Designing a minibinder against a Magnetococcus anti-sigma-factor antagonist

Target sequence: MFELHVEGSSARLQLTGDLTIQQAAELKESCVQAVQSGDSLVLNLSGVTRIDLAGLQILCAMHRALVDEGKSLTLQGEIPKPFKETVHIAGFQGCLSADQTRLWK

Starting binder, 91 residues: SYYKIFAKYPKLGEVLNEAFAEVKGEATIESVLKALKELVENDPELKKMIKEAGLKSVDELVEIHKKHLEEMERENPEAIKIIVELFQLFN

Here is the predicted structure of the unmutated complex.
Amino acid sequence: MFELHVEGSSARLQLTGDLTIQQAAELKESCVQAVQSGDSLVLNLSGVTRIDLAGLQILCAMHRALVDEGKSLTLQGEIPKPFKETVHIAGFQGCLSADQTRLWK
Amino acid sequence: SYYKIFAKYPKLGEVLNEAFAEVKGEATIESVLKALKELVENDPELKKMIKEAGLKSVDELVEIHKKHLEEMERENPEAIKIIVELFQLFN
Repeated sequence: MFELHVEGSSARLQLTGDLTIQQAAELKESCVQAVQSGDSLVLNLSGVTRIDLAGLQILCAMHRALVDEGKSLTLQGEIPKPFKETVHIAGFQGCLSADQTRLWK
Repeated sequence: SYYKIFAKYPKLGEVLNEAFAEVKGEATIESVLKALKELVENDPELKKMIKEAGLKSVDELVEIHKKHLEEMERENPEAIKIIVELFQLFN
């Protein structure tokens, strides 16, 4: 379940459940709406139970889109262990590194 | 086994994201890998990392990423299109 809440120039995106290739279309739509909804985005991953390479790539694309528009991304809540493990195993720490705002390490 | 390489050398994994952003024309595995190879061939630092990681060539790195993309497409035929479109959101 992906919920976007907009208040003024701020957006909050709550992601819950699986962020895998099976949710790619729904996740993409939520990310597009989030990027377009304000100058800052608060992303909450605490409800994420599983993520695969596709899910990581979609979130990296959203982060890149925000940066390219001069908008901010802030993480809220605890980042789940399975999420951190998938980032490490897949070797996509660079998308989440200090050079690209390391938000979930 | 290849995951350990990207854990130590994250830029070798991350460069796939740049490839998605650089795709020209139709979003396919072939067009993504073409963009990936061009990016790597034109980046001396990445070529140095390939050697340091114990890979034989740029093509070996490309083959690793090809396998990942094939797995994604097998599970969702729309996957490559979805990801490329999102990486090109501003275009």

The target site is mostly helical. Nonpolar residues such as V32, V35, A54, I58, A61 and A65 lie among polar K28, Q57 and R64, with I21, D52 and the stretch from H88 to G94 also contributing. The structures and every effect on binding are computed, not measured.

Each design is compared with the baseline, the best design so far. Substitutions are always in the binder, and the residues they touch are the target's.

1. Q: Binder A7, in the first helix, rests against target H88. How would A7->L change the interaction? A: It is predicted to weaken it, so the baseline stays. The model cannot place this design reliably. Leucine may be too bulky for a spot that fits alanine's methyl group.

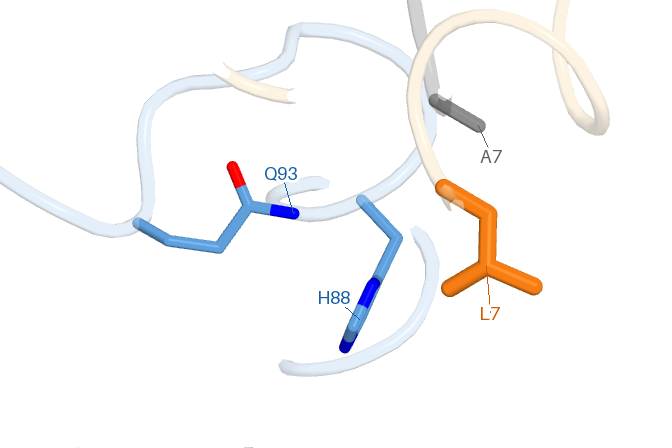
A7->L near target H88 and Q93, with the old side chain gray, the new one orange and target residues blue. Here and below, any dashes link polar atoms that lie close in one sampled model; the text counts only contacts that most of the models share.

2. Q: Binder F6 touches A90 and G91, while M72, in the fifth helix, touches A54 and Q57. Should the pair F6->L and M72->I be avoided? A: Yes, predicted binding drops sharply, and neither is kept. No trustworthy arrangement emerges. Losing the ring or introducing a stiffer, branched side chain could each disturb packing, but their effects cannot be separated.

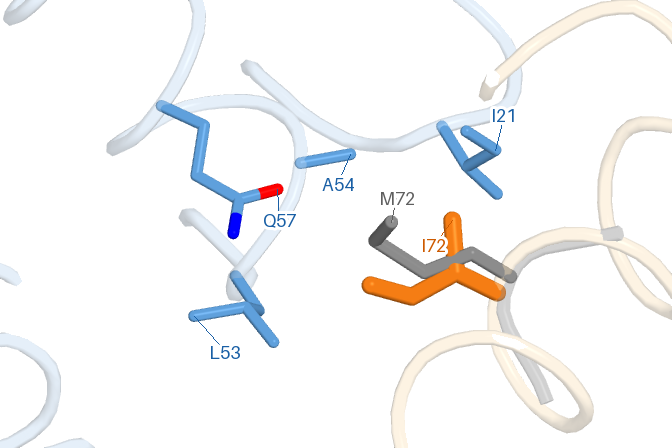
M72->I, overlaid on the earlier design's pose, near target I21, L53, A54 and Q57.

3. Q: Binder F87, in the sixth helix, lies against C60, A61 and R64, and F90, in the terminal loop, against V35, A65 and E69. True or false: F87->I with F90->I changes binding very little. A: False; predicted binding deteriorates, and the baseline holds. The docking is uncertain. Isoleucine probably covers less surface than a ring, though either substitution could be responsible.

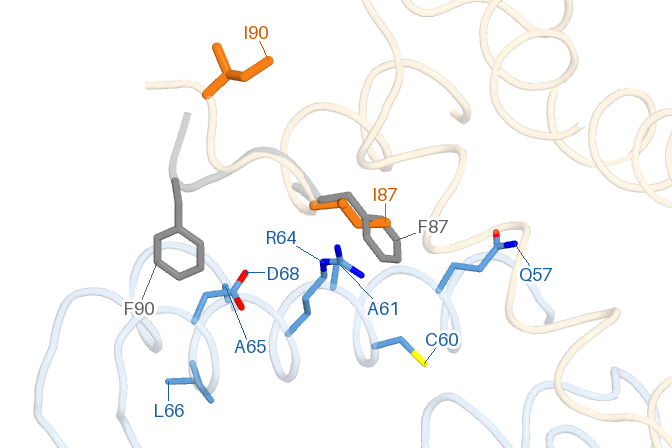
F87->I and F90->I, overlaid on the earlier design's pose, near target Q57, C60, A61, R64 and A65.

4. Q: Binder M72 contacts A54 and Q57. Does the M72->Q design outperform the baseline? A: Yes, by a wide predicted margin, and it becomes the baseline. Q72 leans on I21 and forms a hydrogen bond with Q57, while binder F6 loses touch with A90. Glutamine has roughly methionine's reach, and its amide probably makes a better partner for polar Q57.

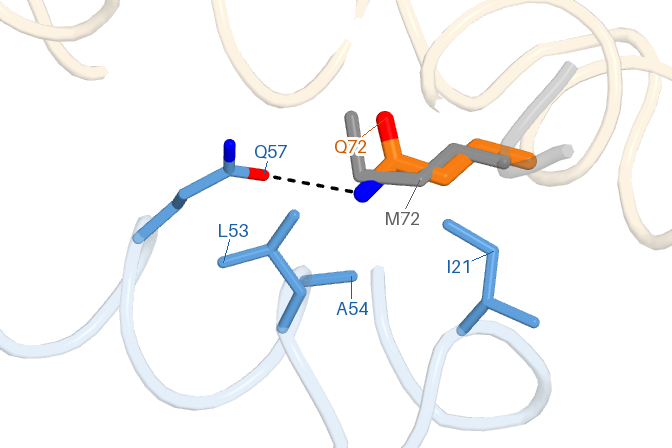
M72->Q near target I21, L53, A54 and Q57.

5. Q: Binder M49, in the fourth helix, has no lasting target contact, and Q72 engages I21 and Q57. Does M49->E with Q72->M sacrifice binding strength? A: Yes, predicted strength falls, and both are discarded. E49 also stays clear of the target. M72 touches I21 and A54 but lacks the hydrogen bond, the likely cause given design 4, although E49 may contribute.

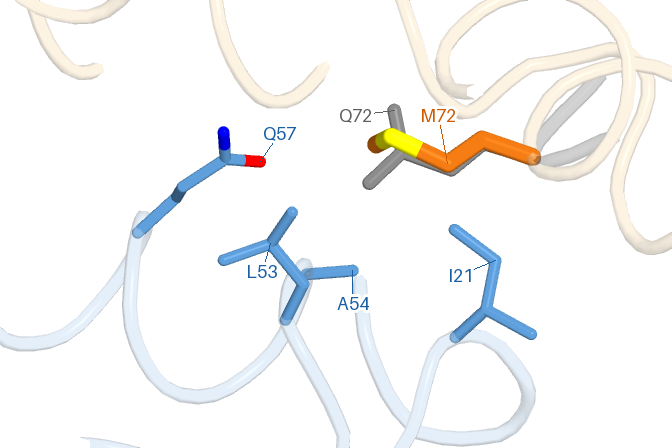
Q72->M near target I21, L53, A54 and Q57.

6. Q: Binder L86, in the sixth helix, sits against K28, I58 and A61. Is the effect of L86->M on affinity positive, negative or null? A: Positive in the prediction, and M86 joins the baseline. It keeps those neighbors and adds C31 and M62, although binder Y3 and F20 lose contact with A90 and Q57, respectively. The longer, flexible chain seems to reach farther into a nonpolar pocket.

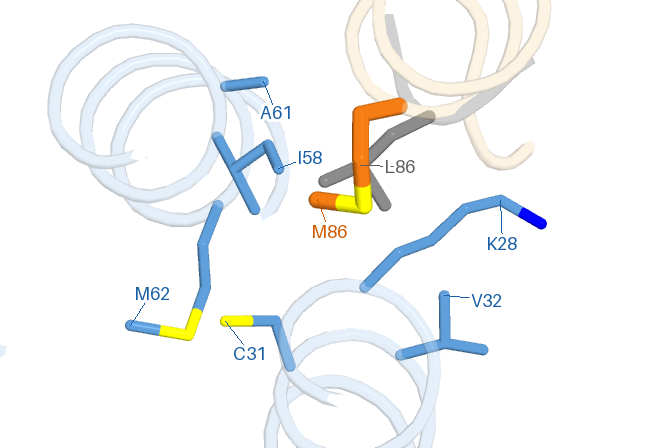
L86->M near target K28, C31, V32, I58, A61 and M62.

7. Q: Binder M86 now meets K28, C31, I58, A61 and M62. How would M86->Y change the interaction? A: It is expected to weaken it greatly, so methionine stays. The model finds no dependable binding position. A rigid ring tipped with a hydroxyl may be too large and too polar for this pocket.

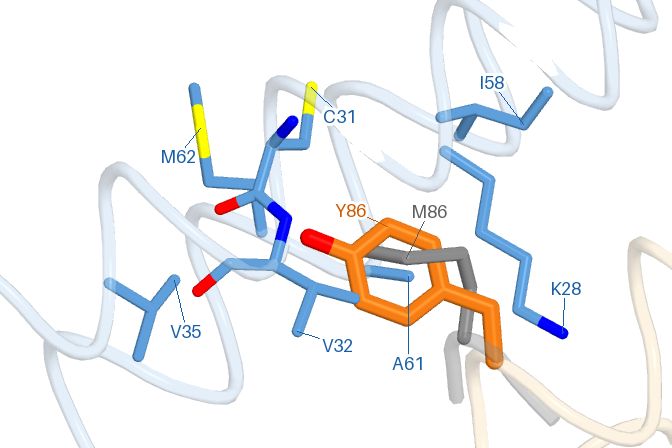
M86->Y near target K28, C31, V32, V35, I58, A61 and M62.

8. Q: Binder E75, in the fifth helix, touches I21 and lies near the similarly charged D52. Should E75->F be avoided? A: Not necessarily; it is predicted to be about neutral, and the baseline keeps E75. F75 only grazes I21, and binder F20 regains Q57. Any relief from charge repulsion may be offset by the ring's poor packing.

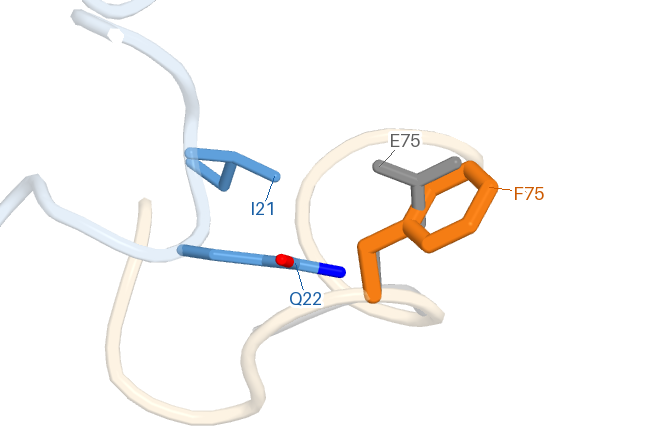
E75->F near target I21 and Q22.

9. Q: Binder I82, in the sixth helix, rests on A24, A25 and K28. True or false: I82->W changes binding very little. A: False; modelled binding deteriorates severely, and I82 remains. W82 touches the same three residues and binder F20 regains Q57, so the contacts do not explain the loss. Crowding by the large ring is one possibility.

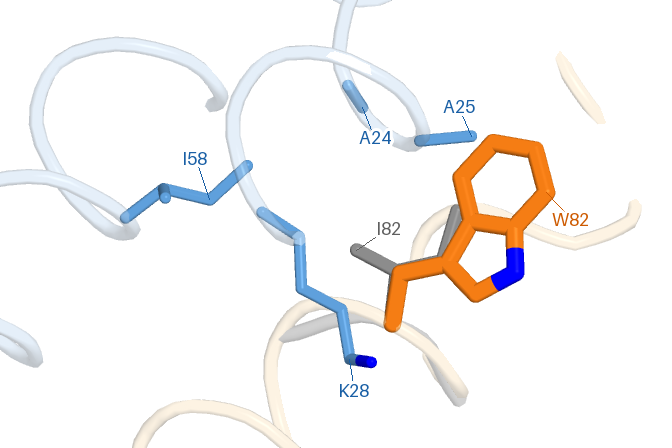
I82->W near target A24, A25, K28 and I58.

10. Q: Binder E75 sits against I21 near D52, and F87 currently covers Q57, A61 and R64. Does the design with E75->Q and F87->Q outperform the baseline? A: No, it is predicted to underperform badly and is set aside. Q75 retains I21 and makes a backbone hydrogen bond with Q22, whereas Q87 keeps only A61. Lost ring packing is the likelier cause, though the pair cannot establish that.

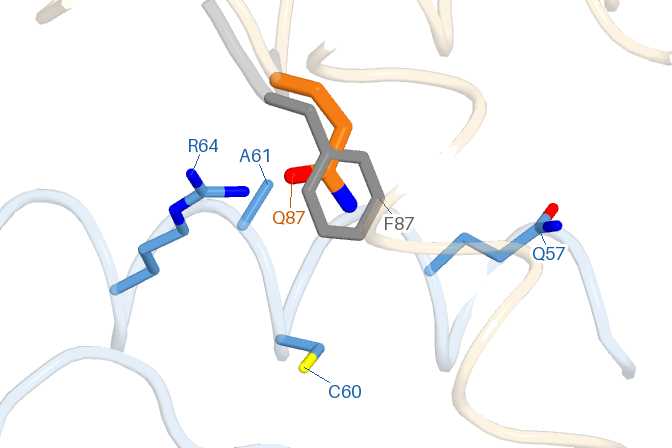
F87->Q near target Q57, C60, A61 and R64.

11. Q: Binder I29, in the third helix, makes no consistent target contact, while L89, in the terminal loop, touches V32 and A65. Does I29->V with L89->A sacrifice binding strength? A: No, predicted strength improves, and both enter the baseline. V29 remains off the interface and A89 just brushes V32, which binder M86 and F90 now contact. Trimming position 89 may let these neighbors settle closer, but neither substitution can take the credit alone.

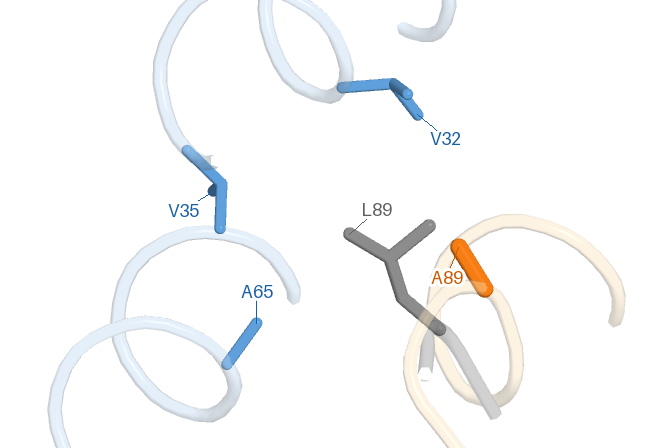
L89->A near target V32, V35 and A65.

12. Q: Binder Q72 touches I21 and hydrogen-bonds to Q57. Is the effect of Q72->W on affinity positive, negative or null? A: Strongly negative in the model, so Q72 stays. W72 spreads over L53, A54 and Q57 without the hydrogen bond. As with methionine, nonpolar packing apparently cannot replace that polar pairing.

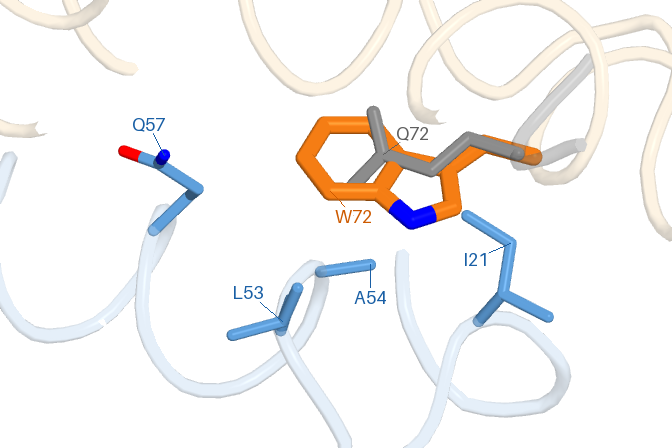
Q72->W near target I21, L53, A54 and Q57.

13. Q: Binder F90 now spans V32, V35, Q36 and A65. How would F90->L change the interaction? A: It would weaken predicted binding considerably, and the baseline is unchanged. L90 keeps three neighbors but loses Q36. With no other substitution involved, this suggests that the patch needs the ring's broad face as well as its nonpolar character.

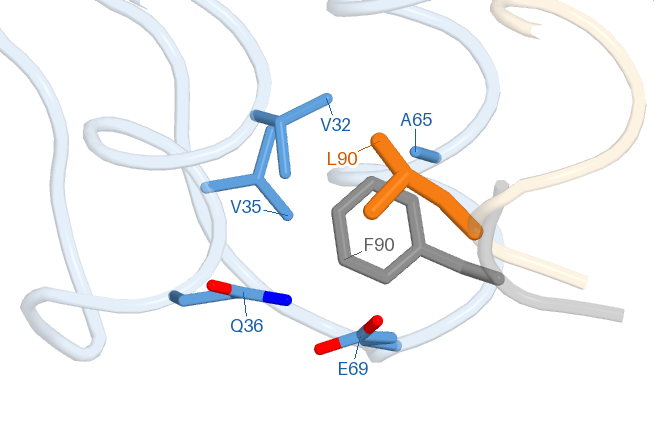
F90->L near target V32, V35, Q36, A65 and E69.

14. Q: Binder I83, in the sixth helix, touches A54 and Q57, and F90 covers V32, V35, Q36 and A65. Should I83->M with F90->T be avoided? A: Yes, computed binding drops steeply, and neither is adopted. M83 adds I58, but small, polar T90 reaches only A65. Design 13 points toward the missing ring, leaving the effect of M83 unknown.

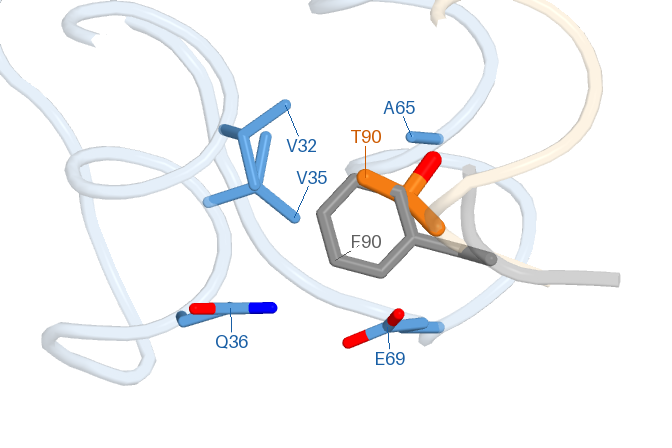
F90->T near target V32, V35, Q36, A65 and E69.

15. Q: Binder M86 contacts K28, C31, V32, I58, A61 and M62. True or false: M86->V changes binding very little. A: False; predicted binding deteriorates greatly, so M86 stays. V86 reaches only K28 and I58. Binder F90 picks up C31 and A61, but other contacts go, including the hydrogen bond from binder E14 to the G94 backbone. Valine probably underfills the pocket that tyrosine seems to overfill.

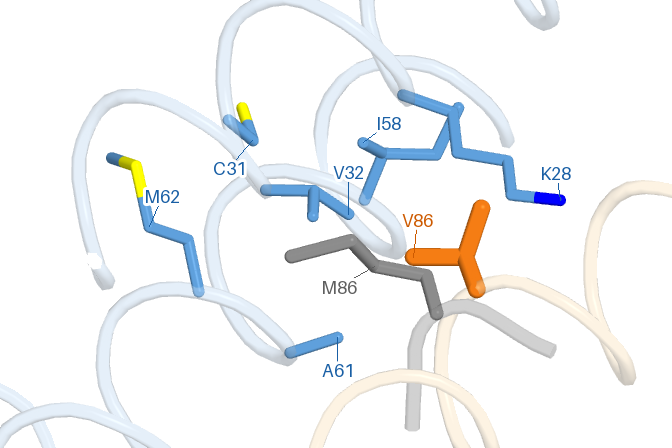
M86->V near target K28, C31, V32, I58, A61 and M62.

16. Q: Binder E75 touches I21, makes a backbone hydrogen bond with Q22 and lies near D52. Does the E75->R design outperform the baseline? A: No, they are predicted to perform alike, and E75 is retained. R75 keeps both contacts and forms a salt bridge with D52. Since phenylalanine is also neutral here, the position may be exposed enough for water to blunt the effect of charge.

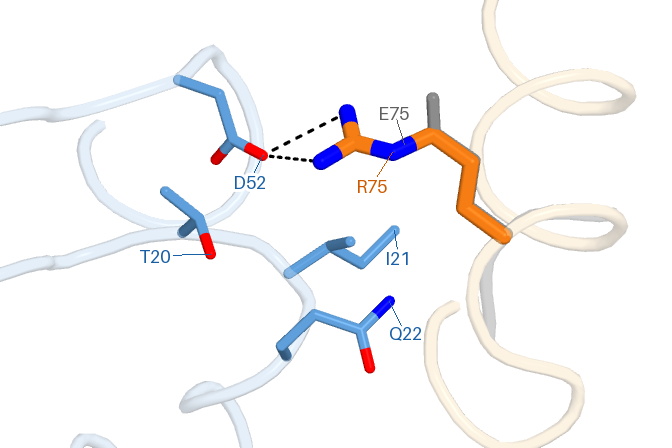
E75->R near target T20, I21, Q22 and D52.

17. Q: Binder F6, in the first helix, rests on A90. Does F6->W sacrifice binding strength? A: No, predicted strength is roughly preserved, and the baseline keeps F6. W6 touches the same alanine, so the larger ring apparently fits without finding anything more to grip.

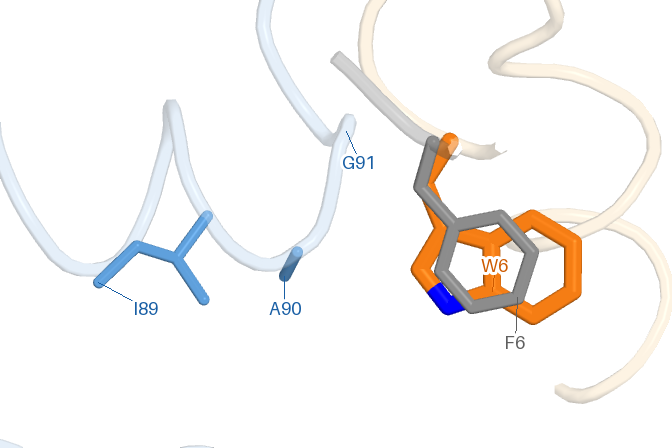
F6->W near target I89, A90 and G91.

The best design overall is design 11, which carries I29->V, M72->Q, L86->M and L89->A. Its interface is modelled with confidence, and it is predicted to bind far better than the starting binder.

Final sequence: SYYKIFAKYPKLGEVLNEAFAEVKGEATVESVLKALKELVENDPELKKMIKEAGLKSVDELVEIHKKHLEEQERENPEAIKIIVEMFQAFN

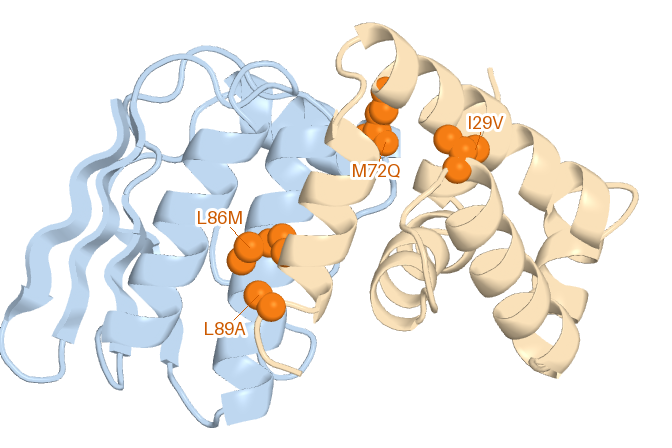
The final complex, with the target pale blue, the binder pale orange and side chains that differ from the start as orange spheres.

For this target, the predictions favor an interface built on the binder's sixth helix and terminal loop. Position 86 does best with long, flexible methionine in the pocket around target C31, I58 and M62. Position 90 favors phenylalanine across V32, V35, Q36 and A65, and position 82 prefers isoleucine to tryptophan. Phenylalanine at 87 and alanine at 89 also look useful, though both are tested only alongside other substitutions. In the fifth helix, position 72 favors glutamine, which can hydrogen-bond to target Q57.

The predictions argue against added bulk at binder positions 7 and 82, tyrosine or valine at 86, methionine or tryptophan at 72, and smaller side chains at 90. Position 75 tolerates acidic, basic and aromatic residues, and position 6 accepts either phenylalanine or tryptophan, with no expected gain from switching.